The target was a Pirin family protein from Mumia.

Target sequence: MVRGAERYETVGDGITTRHSFSYGAHYDADNVAFGPLRAVNEELLDPGAGYEGHRHSDVEIVTWVLEGVLAHEDSTGTRGLVRPGEVQHVSARAGLEHAERNASDREPLRFVQMMVAPSDEELADPDPPPPAYRQWDLQGARGYLLDVLRLRDGVTLHAALLDSGDVVALPEDGLVHLQVTRGSVEVAGTRLEAGDVVRVSGRGPVTVTAITSSEILAWHFAAPVPAPTQERP

Starting minibinder sequence: MKKIEKITKEELEELFKLMKEVIEELKKRGMSSEDAEMKMSKEQDAFNMDPLEEYLSEEKFKRLRELFRRLPYGR

Predicted structure:
Amino acid sequence: MVRGAERYETVGDGITTRHSFSYGAHYDADNVAFGPLRAVNEELLDPGAGYEGHRHSDVEIVTWVLEGVLAHEDSTGTRGLVRPGEVQHVSARAGLEHAERNASDREPLRFVQMMVAPSDEELADPDPPPPAYRQWDLQGARGYLLDVLRLRDGVTLHAALLDSGDVVALPEDGLVHLQVTRGSVEVAGTRLEAGDVVRVSGRGPVTVTAITSSEILAWHFAAPVPAPTQERP
Amino acid sequence: MKKIEKITKEELEELFKLMKEVIEELKKRGMSSEDAEMKMSKEQDAFNMDPLEEYLSEEKFKRLRELFRRLPYGR
């Protein structure tokens, strides 16, 4: 369990970042990763604040906006404005330089940015694919655990937009990283607030019950499947 | 392109110790603790340690760059 208020905090330049894992100046040897998930940073950017051009490589970056509008620009010439209800994915296997800023000069921006390592096979590829940018509207109904993004076999981001009293079940196998991004929920008899994280290792069914109108993000890293007797193309 | 070896726990500790040394040097030069920590967070986001070269000895900076490139994300 990582309580939102106990996350590592980095502050400056109109930016407040809360880190769920060791990052930058903040180190805990027992908190450096969860499966391929390496960083989960909740960012609060004052009007006009942002990150100037910087380069990523060998990483999958997923961004989920909670409030305001995120402006993206990158070295391929792509520009994007990302709002709540949209998902942004940057695949930076071969490398990409990008800038991110609050698009508003009057309103705050709050978002969660998540960094997932490529597989060992992907990292070993001497010819990684060029960088790719995608942005789309989240599809699906409230009260359901939605498939947001499948980065690769066994690595899936889910989200749920819940009304008070709604119940969803988490994936039962492998690893699950659950973050409450809005409101409050109950998981296994424990109340979680916005910012709180629970990390689950496949021990039977776990449900999330919304106490208030709430929003969650859940990374699922599936348990290895025994090798089949034949491979499918 | 060669495979990049996974960073060990001991190497992670070494990397963060070097990053802390940079932060202390920034503070010695008059930067507030908050500003120094934000600078480090931004350089990790940018996957570029080169702006930090002047805050470590040549040998330590070379080691910092080597270890940072082996982080499991944002190499």

All structures and outcomes described here were computed predictions, and none was measured.

It was through Met38Gln and Ser41Val that the binder was first modified, and its predicted affinity for the target fell. Both positions lay in helix 2, where Met38 had rested against target Thr10, Val11, Gly12 and Ile15, and Ser41 had only grazed the surface. The mutant could not be placed reliably on the target. A polar amide may have suited that largely nonpolar patch less well than methionine, although the valine could also have been responsible. The starting design was kept.

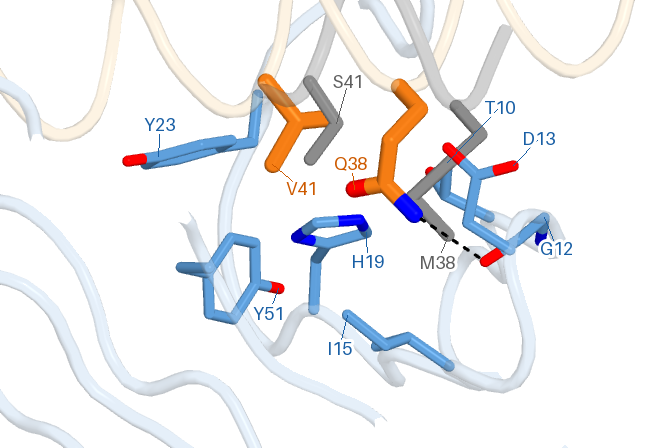
Met38Gln and Ser41Val near target Thr10, Ile15 and Tyr23, with old side chains in gray, new ones in orange and target residues in blue. Throughout, dashed lines are the polar contacts of just the one model drawn; a bond that most other predictions lack is treated as absent in the text.

It would seem that Met1Leu and Met38Val left predicted affinity about where it was. The binder's first residue went from brushing target Pro126 to having no stable partner, and Val38 retained only Gly12 from the target patch that methionine had covered. The binder shifted, bringing its Glu13 and Phe16 against target Ala29 while its Tyr73 left target Tyr23. These gains may have offset the losses, and neither change was adopted.

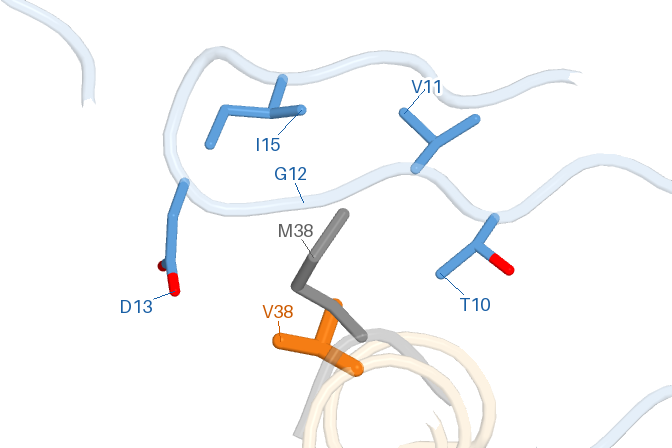
Met38Val beside target Thr10, Val11, Gly12 and Ile15.

As a result of Asp35Phe and Gly74His, much predicted affinity was lost, and no dependable binding arrangement emerged. Binder Asp35, in helix 2, had made no lasting contact, while Gly74, in the terminal loop, had lightly touched target Ser57, Asp58 and Val59. Such sparse contacts did not explain the loss, though the loop may have needed the flexibility of glycine.

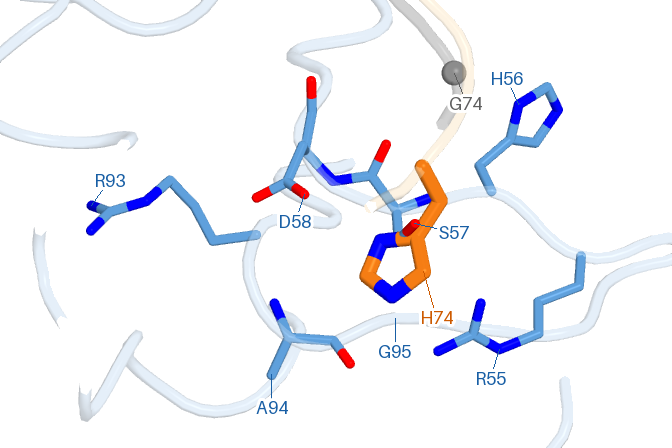
Gly74His near target Ser57 and Asp58, with the mutant laid onto the earlier design's pose.

With Met38Thr and Arg75Met, the binder's modelled affinity fell sharply, and its position on the target became uncertain. Threonine offered less nonpolar surface than methionine to the target patch around Val11 and Ile15, while the second change removed a positive side chain that had lain against target Asp58. Either could have accounted for the decline.

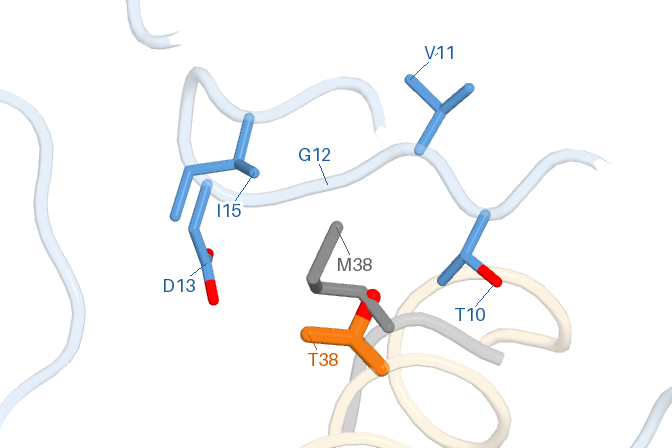
Met38Thr facing target Thr10, Val11, Gly12 and Ile15.

Ile23Leu and Glu34Tyr appeared to leave computed affinity far lower. In the starting design, Ile23 of helix 1 had leaned on target Ala25, and Glu34 of helix 2 had scarcely reached target Val11. No convincing complex was obtained for the mutant, so it remained unclear whether the altered branching or the added aromatic ring was at fault.

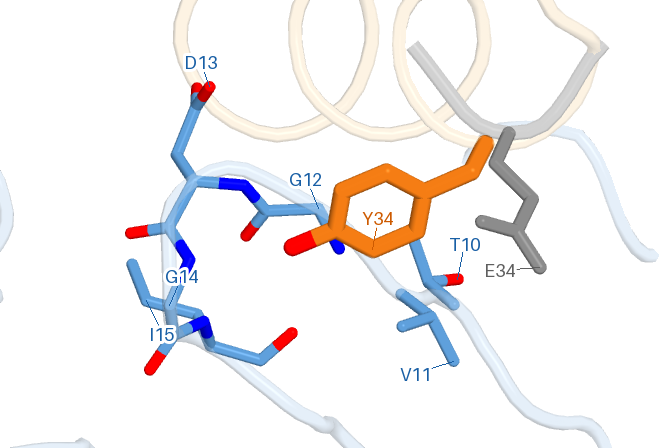
Glu34Tyr near target Thr10, Val11 and Gly12, with the mutant superimposed on the earlier design's pose.

Following Met40Phe and Lys42Tyr, both in helix 2, a large part of the expected affinity was lost. Binder Met40 had sat against target Gly24, and Lys42 had formed a salt bridge with target Asp13 while lying along target Tyr51. The mutant had no reliable placement. Tyrosine could not supply the positive charge, and a rigid phenyl ring may have fitted poorly where flexible methionine had been, but the effects were not separated.

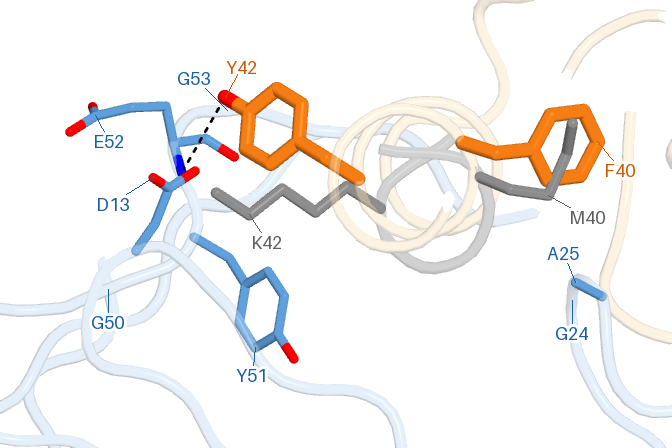
Lys42Tyr and Met40Phe with target Asp13, Gly24, Ala25 and Tyr51.

It was through Ser41Lys and Phe47Trp that the binder was next modified, and its predicted affinity rose greatly. Where serine had hardly reached the target, Lys41 extended along target Thr10, Thr17, His19 and Tyr23, forming a salt bridge with Glu43 and a hydrogen bond to Tyr51. Binder Trp47, in a loop, only skimmed target Arg55, as phenylalanine had. The contacts therefore pointed to the lysine, whose long aliphatic stem could fill space and deliver a charge to an acidic partner, although it was never tested alone. Both changes were carried forward in what became the best design so far.

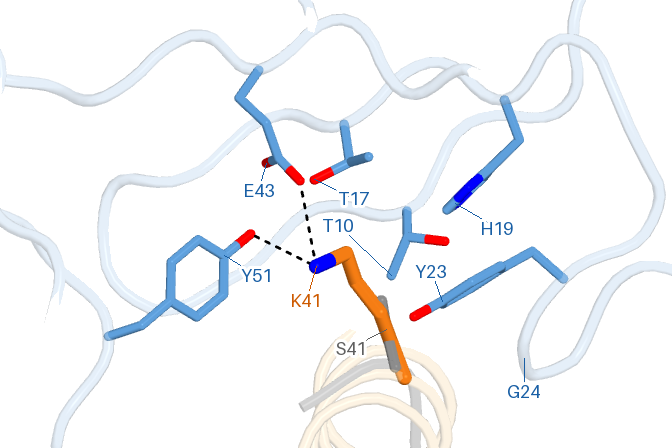
Ser41Lys among target Thr17, His19, Tyr23, Glu43 and Tyr51.

It would seem that Phe16Met and Asp45His left predicted affinity far below that of the best design so far. In helix 1, Met16 stayed against target Tyr27 but gave up Ser22, and nearby binder Glu13 and Met19 lost their contacts with target Tyr27 and Gly24, respectively. In helix 2, His45 exchanged the aspartate's hydrogen bond to target Tyr23 for one to His54 and lay against target Tyr51. These new contacts apparently did not compensate for a looser hold on the target loop from Ser22 to Tyr27.

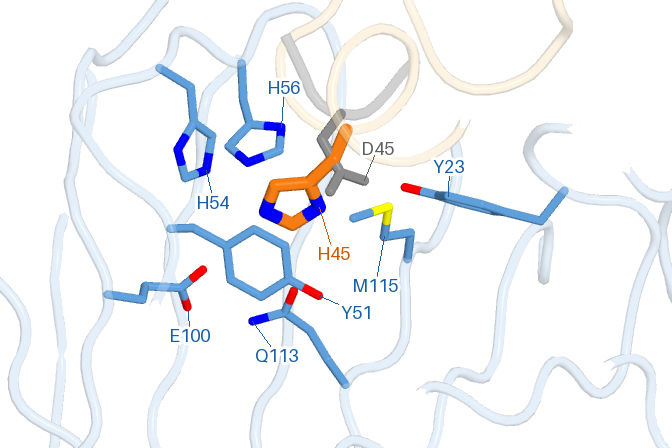
Asp45His near target Tyr23, Tyr51, His54 and His56.

As a result of Glu13Asp and Phe16Trp, both in helix 1, modelled affinity was gained. Binder Asp13 remained against target Tyr27 and added hydrogen bonds to it through both backbone and side chain. Binder Trp16 preserved the packing with target Ser22 and Tyr27 and hydrogen-bonded to the backbone of Gly24, which phenylalanine, lacking a ring NH, could not do. Elsewhere, binder Tyr73 met target Ala117, and binder Lys6 lost its salt bridge with target Asp120. Better polar pairing with the target loop plausibly outweighed that loss, and both changes were retained.

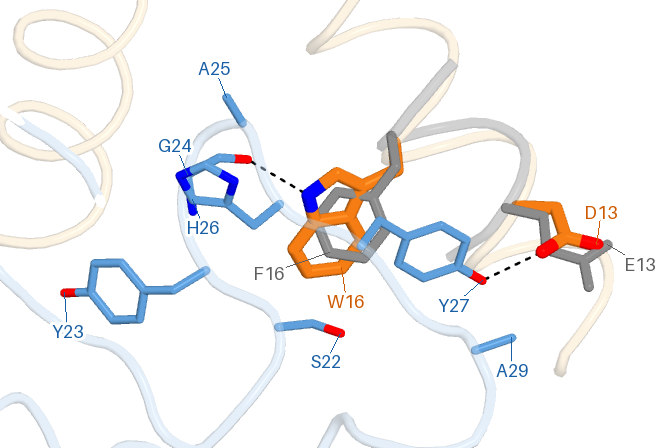
Phe16Trp and Glu13Asp along target Ser22, Gly24 and Tyr27.

When the binder was modified through Leu12Met and Asp45Glu, its computed affinity fell steeply. Met12, in helix 1, covered target Tyr27 and Val32 as leucine had. Glu45 kept the backbone hydrogen bond to target His56 but lost the bonds to Tyr23, and its longer side chain brought a negative charge close to target Glu43 and Glu100. The lost bonds and this repulsion offered the likeliest explanation, and the return of the salt bridge from binder Lys6 to target Asp120 was not enough to rescue the mutant.

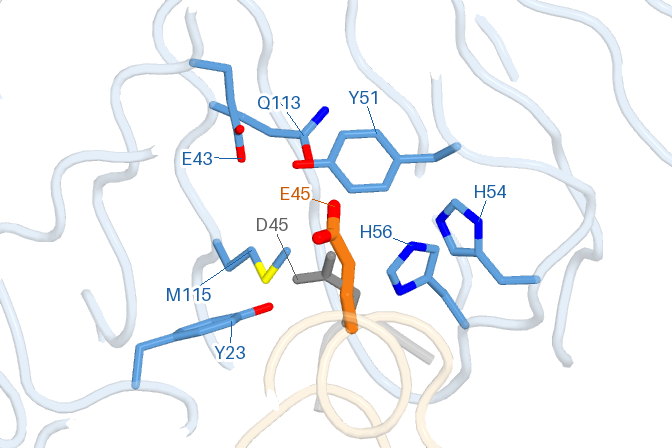
Asp45Glu with target Tyr23, Glu43, Tyr51 and His56.

Lys42Gln and Asp45Asn seemed to leave predicted affinity much lower. Each removed a charge from helix 2. Gln42 offered target Asp13 a hydrogen bond in place of a salt bridge and no longer lay on target Tyr51. Asn45 still hydrogen-bonded to target Tyr23, but the backbone bonds to Tyr23 and His56 disappeared, as did the salt bridge between binder Lys41 and target Glu43. Neutral amides thus appeared unable to sustain this polar network, at least when introduced together.

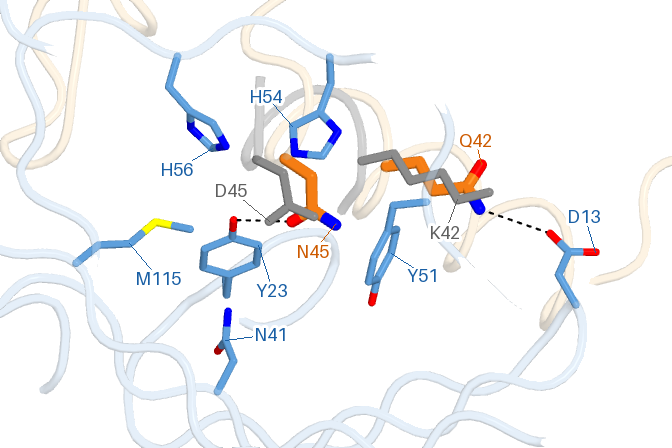
Asp45Asn and Lys42Gln near target Asp13, Tyr23, Tyr51 and His56.

As a result of Trp16Leu and Tyr73Asn, expected affinity dropped heavily, and the binder could no longer be positioned with confidence. Leucine could not reproduce the hydrogen bond from binder Trp16 to target Gly24, and asparagine lacked the broad ring with which Tyr73, in helix 4, had met target Arg38 and Ala117. Removing aromatic surface from separate parts of the interface probably caused the loss, in unknown proportions.

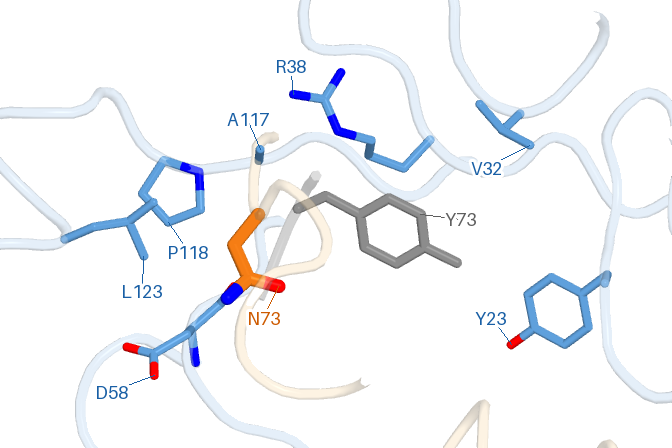
Tyr73Asn near target Arg38, Asp58 and Ala117, with the mutant laid onto the earlier design's pose.

It was through Lys2Tyr and Ile23Met that the binder was then altered, and its predicted affinity fell markedly. Lys2, in the opening loop, had touched target Ala124, whereas Tyr2 found no consistent partner. Met23 stayed against target Ala25, but earlier in helix 1, Lys9 left target Ala29, Leu12 left target Tyr27, and binder Asp13 lost its backbone hydrogen bond to that tyrosine. Despite some new packing by binder Trp16 and Met40, the helix may have been less well seated.

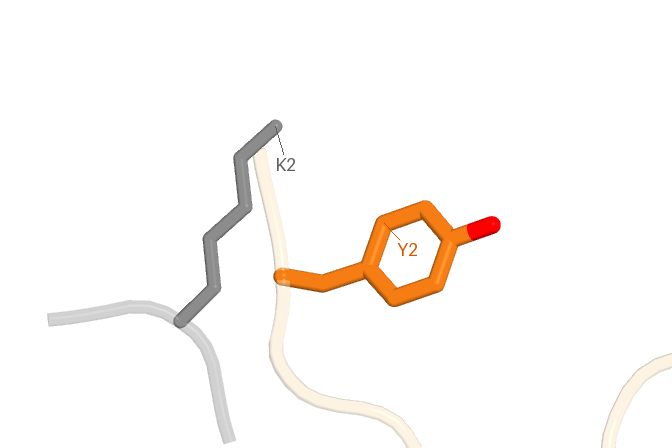
Lys2Tyr, with the old binder laid onto the new pose and no target residue near enough to be drawn.

It would seem that Glu34Ile and Ala46Val, both in helix 2, left modelled affinity far lower. Ile34 remained at the margin of target Val11, and Val46 pressed against target His54, which alanine had only brushed. An unfavorable approach between binder Asp35 and target Asp13 was even relieved. The contacts did not account for this result.

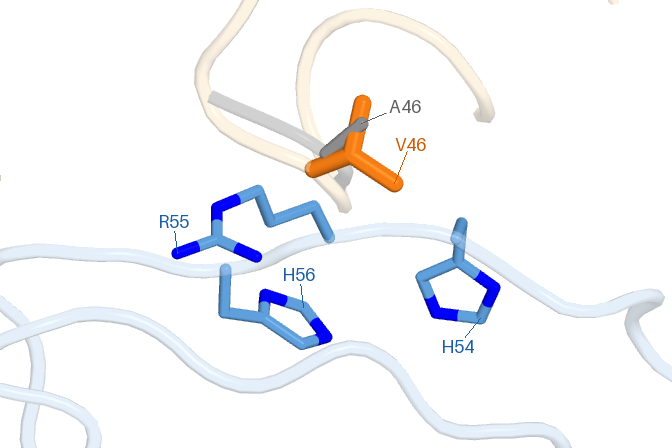
Ala46Val beside target His54, Arg55 and His56.

With Lys2Arg and Trp16Lys, a great deal of predicted affinity was lost, and no trustworthy complex was obtained. Arginine conserved the charge of the binder residue that had touched target Ala124. Lysine at position 16 was the more drastic change and the likelier cause, since it put a flexible, charged chain where a flat ring had rested on target Ser22 and Tyr27.

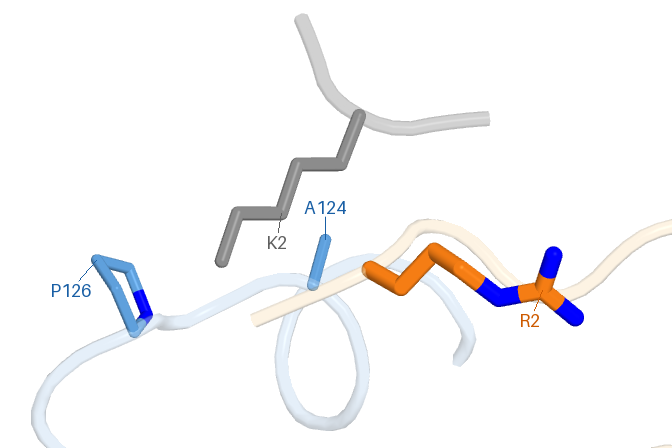
Lys2Arg near target Ala124 and Pro126, with the mutant superimposed on the earlier design's pose.

Helix 4 of the binder was modified through Leu71Tyr and Pro72Leu, and computed affinity rose. Leu71 had lacked a stable contact, but Tyr71 lay against target Val32 and Arg38, hydrogen-bonding to the backbone of the former and, through its own backbone, to the latter. Leu72 kept the backbone bond to target Arg38, though not the proline's packing. Binder Trp16 also gained a hydrogen bond to the backbone of target His26, while binder Asp45 and Trp47 reached target Met115 and Val59, respectively. A ring able both to pack and to hydrogen-bond plausibly helped, although removing proline may also have let the helix adjust. Both changes entered the best design so far.

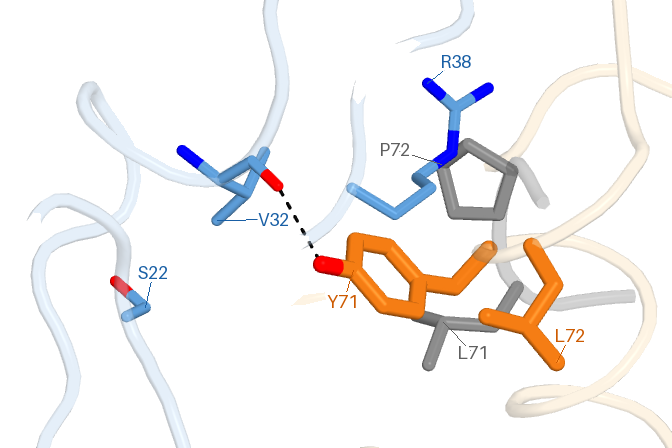
Leu71Tyr and Pro72Leu with target Ser22, Val32 and Arg38.

Met19Arg and Asp45Pro appeared to leave predicted affinity much lower. In helix 1, Arg19 replaced packing against target Gly24 with a hydrogen bond to its backbone, while binder Trp16 lost its bonds to target Gly24 and His26. Pro45 settled against target His54 and His56 but abandoned Tyr23. Arginine may have competed with the tryptophan, and proline, which has neither a carboxylate nor a backbone NH, probably made a poor substitute for aspartate in helix 2.

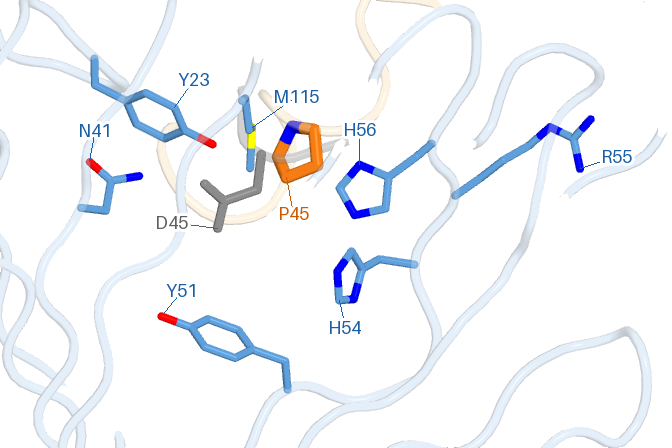
Asp45Pro near target Tyr23, His54, His56 and Met115.

As a result of Glu37Ala and Leu72Val, predicted affinity was neither appreciably gained nor lost. Ala37, in helix 2, only grazed target Thr10 and Ala25, whereas glutamate had rested on the latter. Val72 preserved the hydrogen bond to target Arg38, which required only the binder's backbone. Neither of the replaced side chains seemed essential, and the changes were not carried forward.

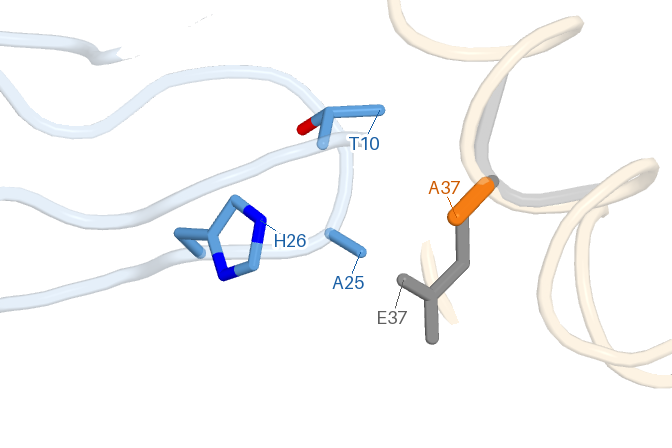
Glu37Ala beside target Thr10, Ala25 and His26.

The best design overall carried Glu13Asp, Phe16Trp, Ser41Lys, Phe47Trp, Leu71Tyr and Pro72Leu. Its interface was modelled with confidence, and its predicted affinity was far above that of the starting design.

Final sequence: MKKIEKITKEELDELWKLMKEVIEELKKRGMSSEDAEMKMKKEQDAWNMDPLEEYLSEEKFKRLRELFRRYLYGR

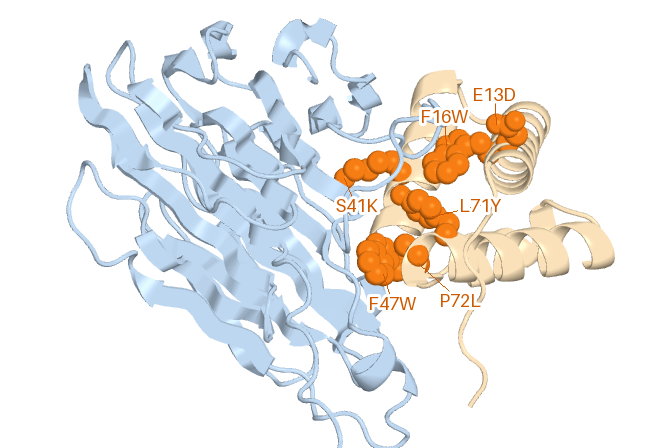
The whole final complex, with the target in pale blue, the binder in pale orange and the side chains that differ from the start as orange spheres.

Taken together, the predictions favored a binder that held the target loop from Ser22 to Tyr27 with both helix 1 and helix 2, although the pairing of changes made each residue's role an inference. In helix 1, they favored an aromatic residue at position 16, preferably a tryptophan able to bond to the target backbone, alongside an aspartate at position 13 directed at target Tyr27. In helix 2, they favored lysines at positions 41 and 42, facing target Glu43 and Asp13, and a short aspartate at position 45, bonded to target Tyr23 and His56. A nonpolar residue appeared to suit position 38. The interface was extended by binder Trp47, which finally lay against target Arg38, Val59, Met115 and Ala117, and by binder Tyr71 against target Val32 and Arg38, whereas binder positions 1, 37 and 72 allowed some latitude. The predictions argued against removing the ring at position 16, removing the charge at position 42, placing a polar residue at position 38, or replacing Asp45, even with its close relatives glutamate and asparagine.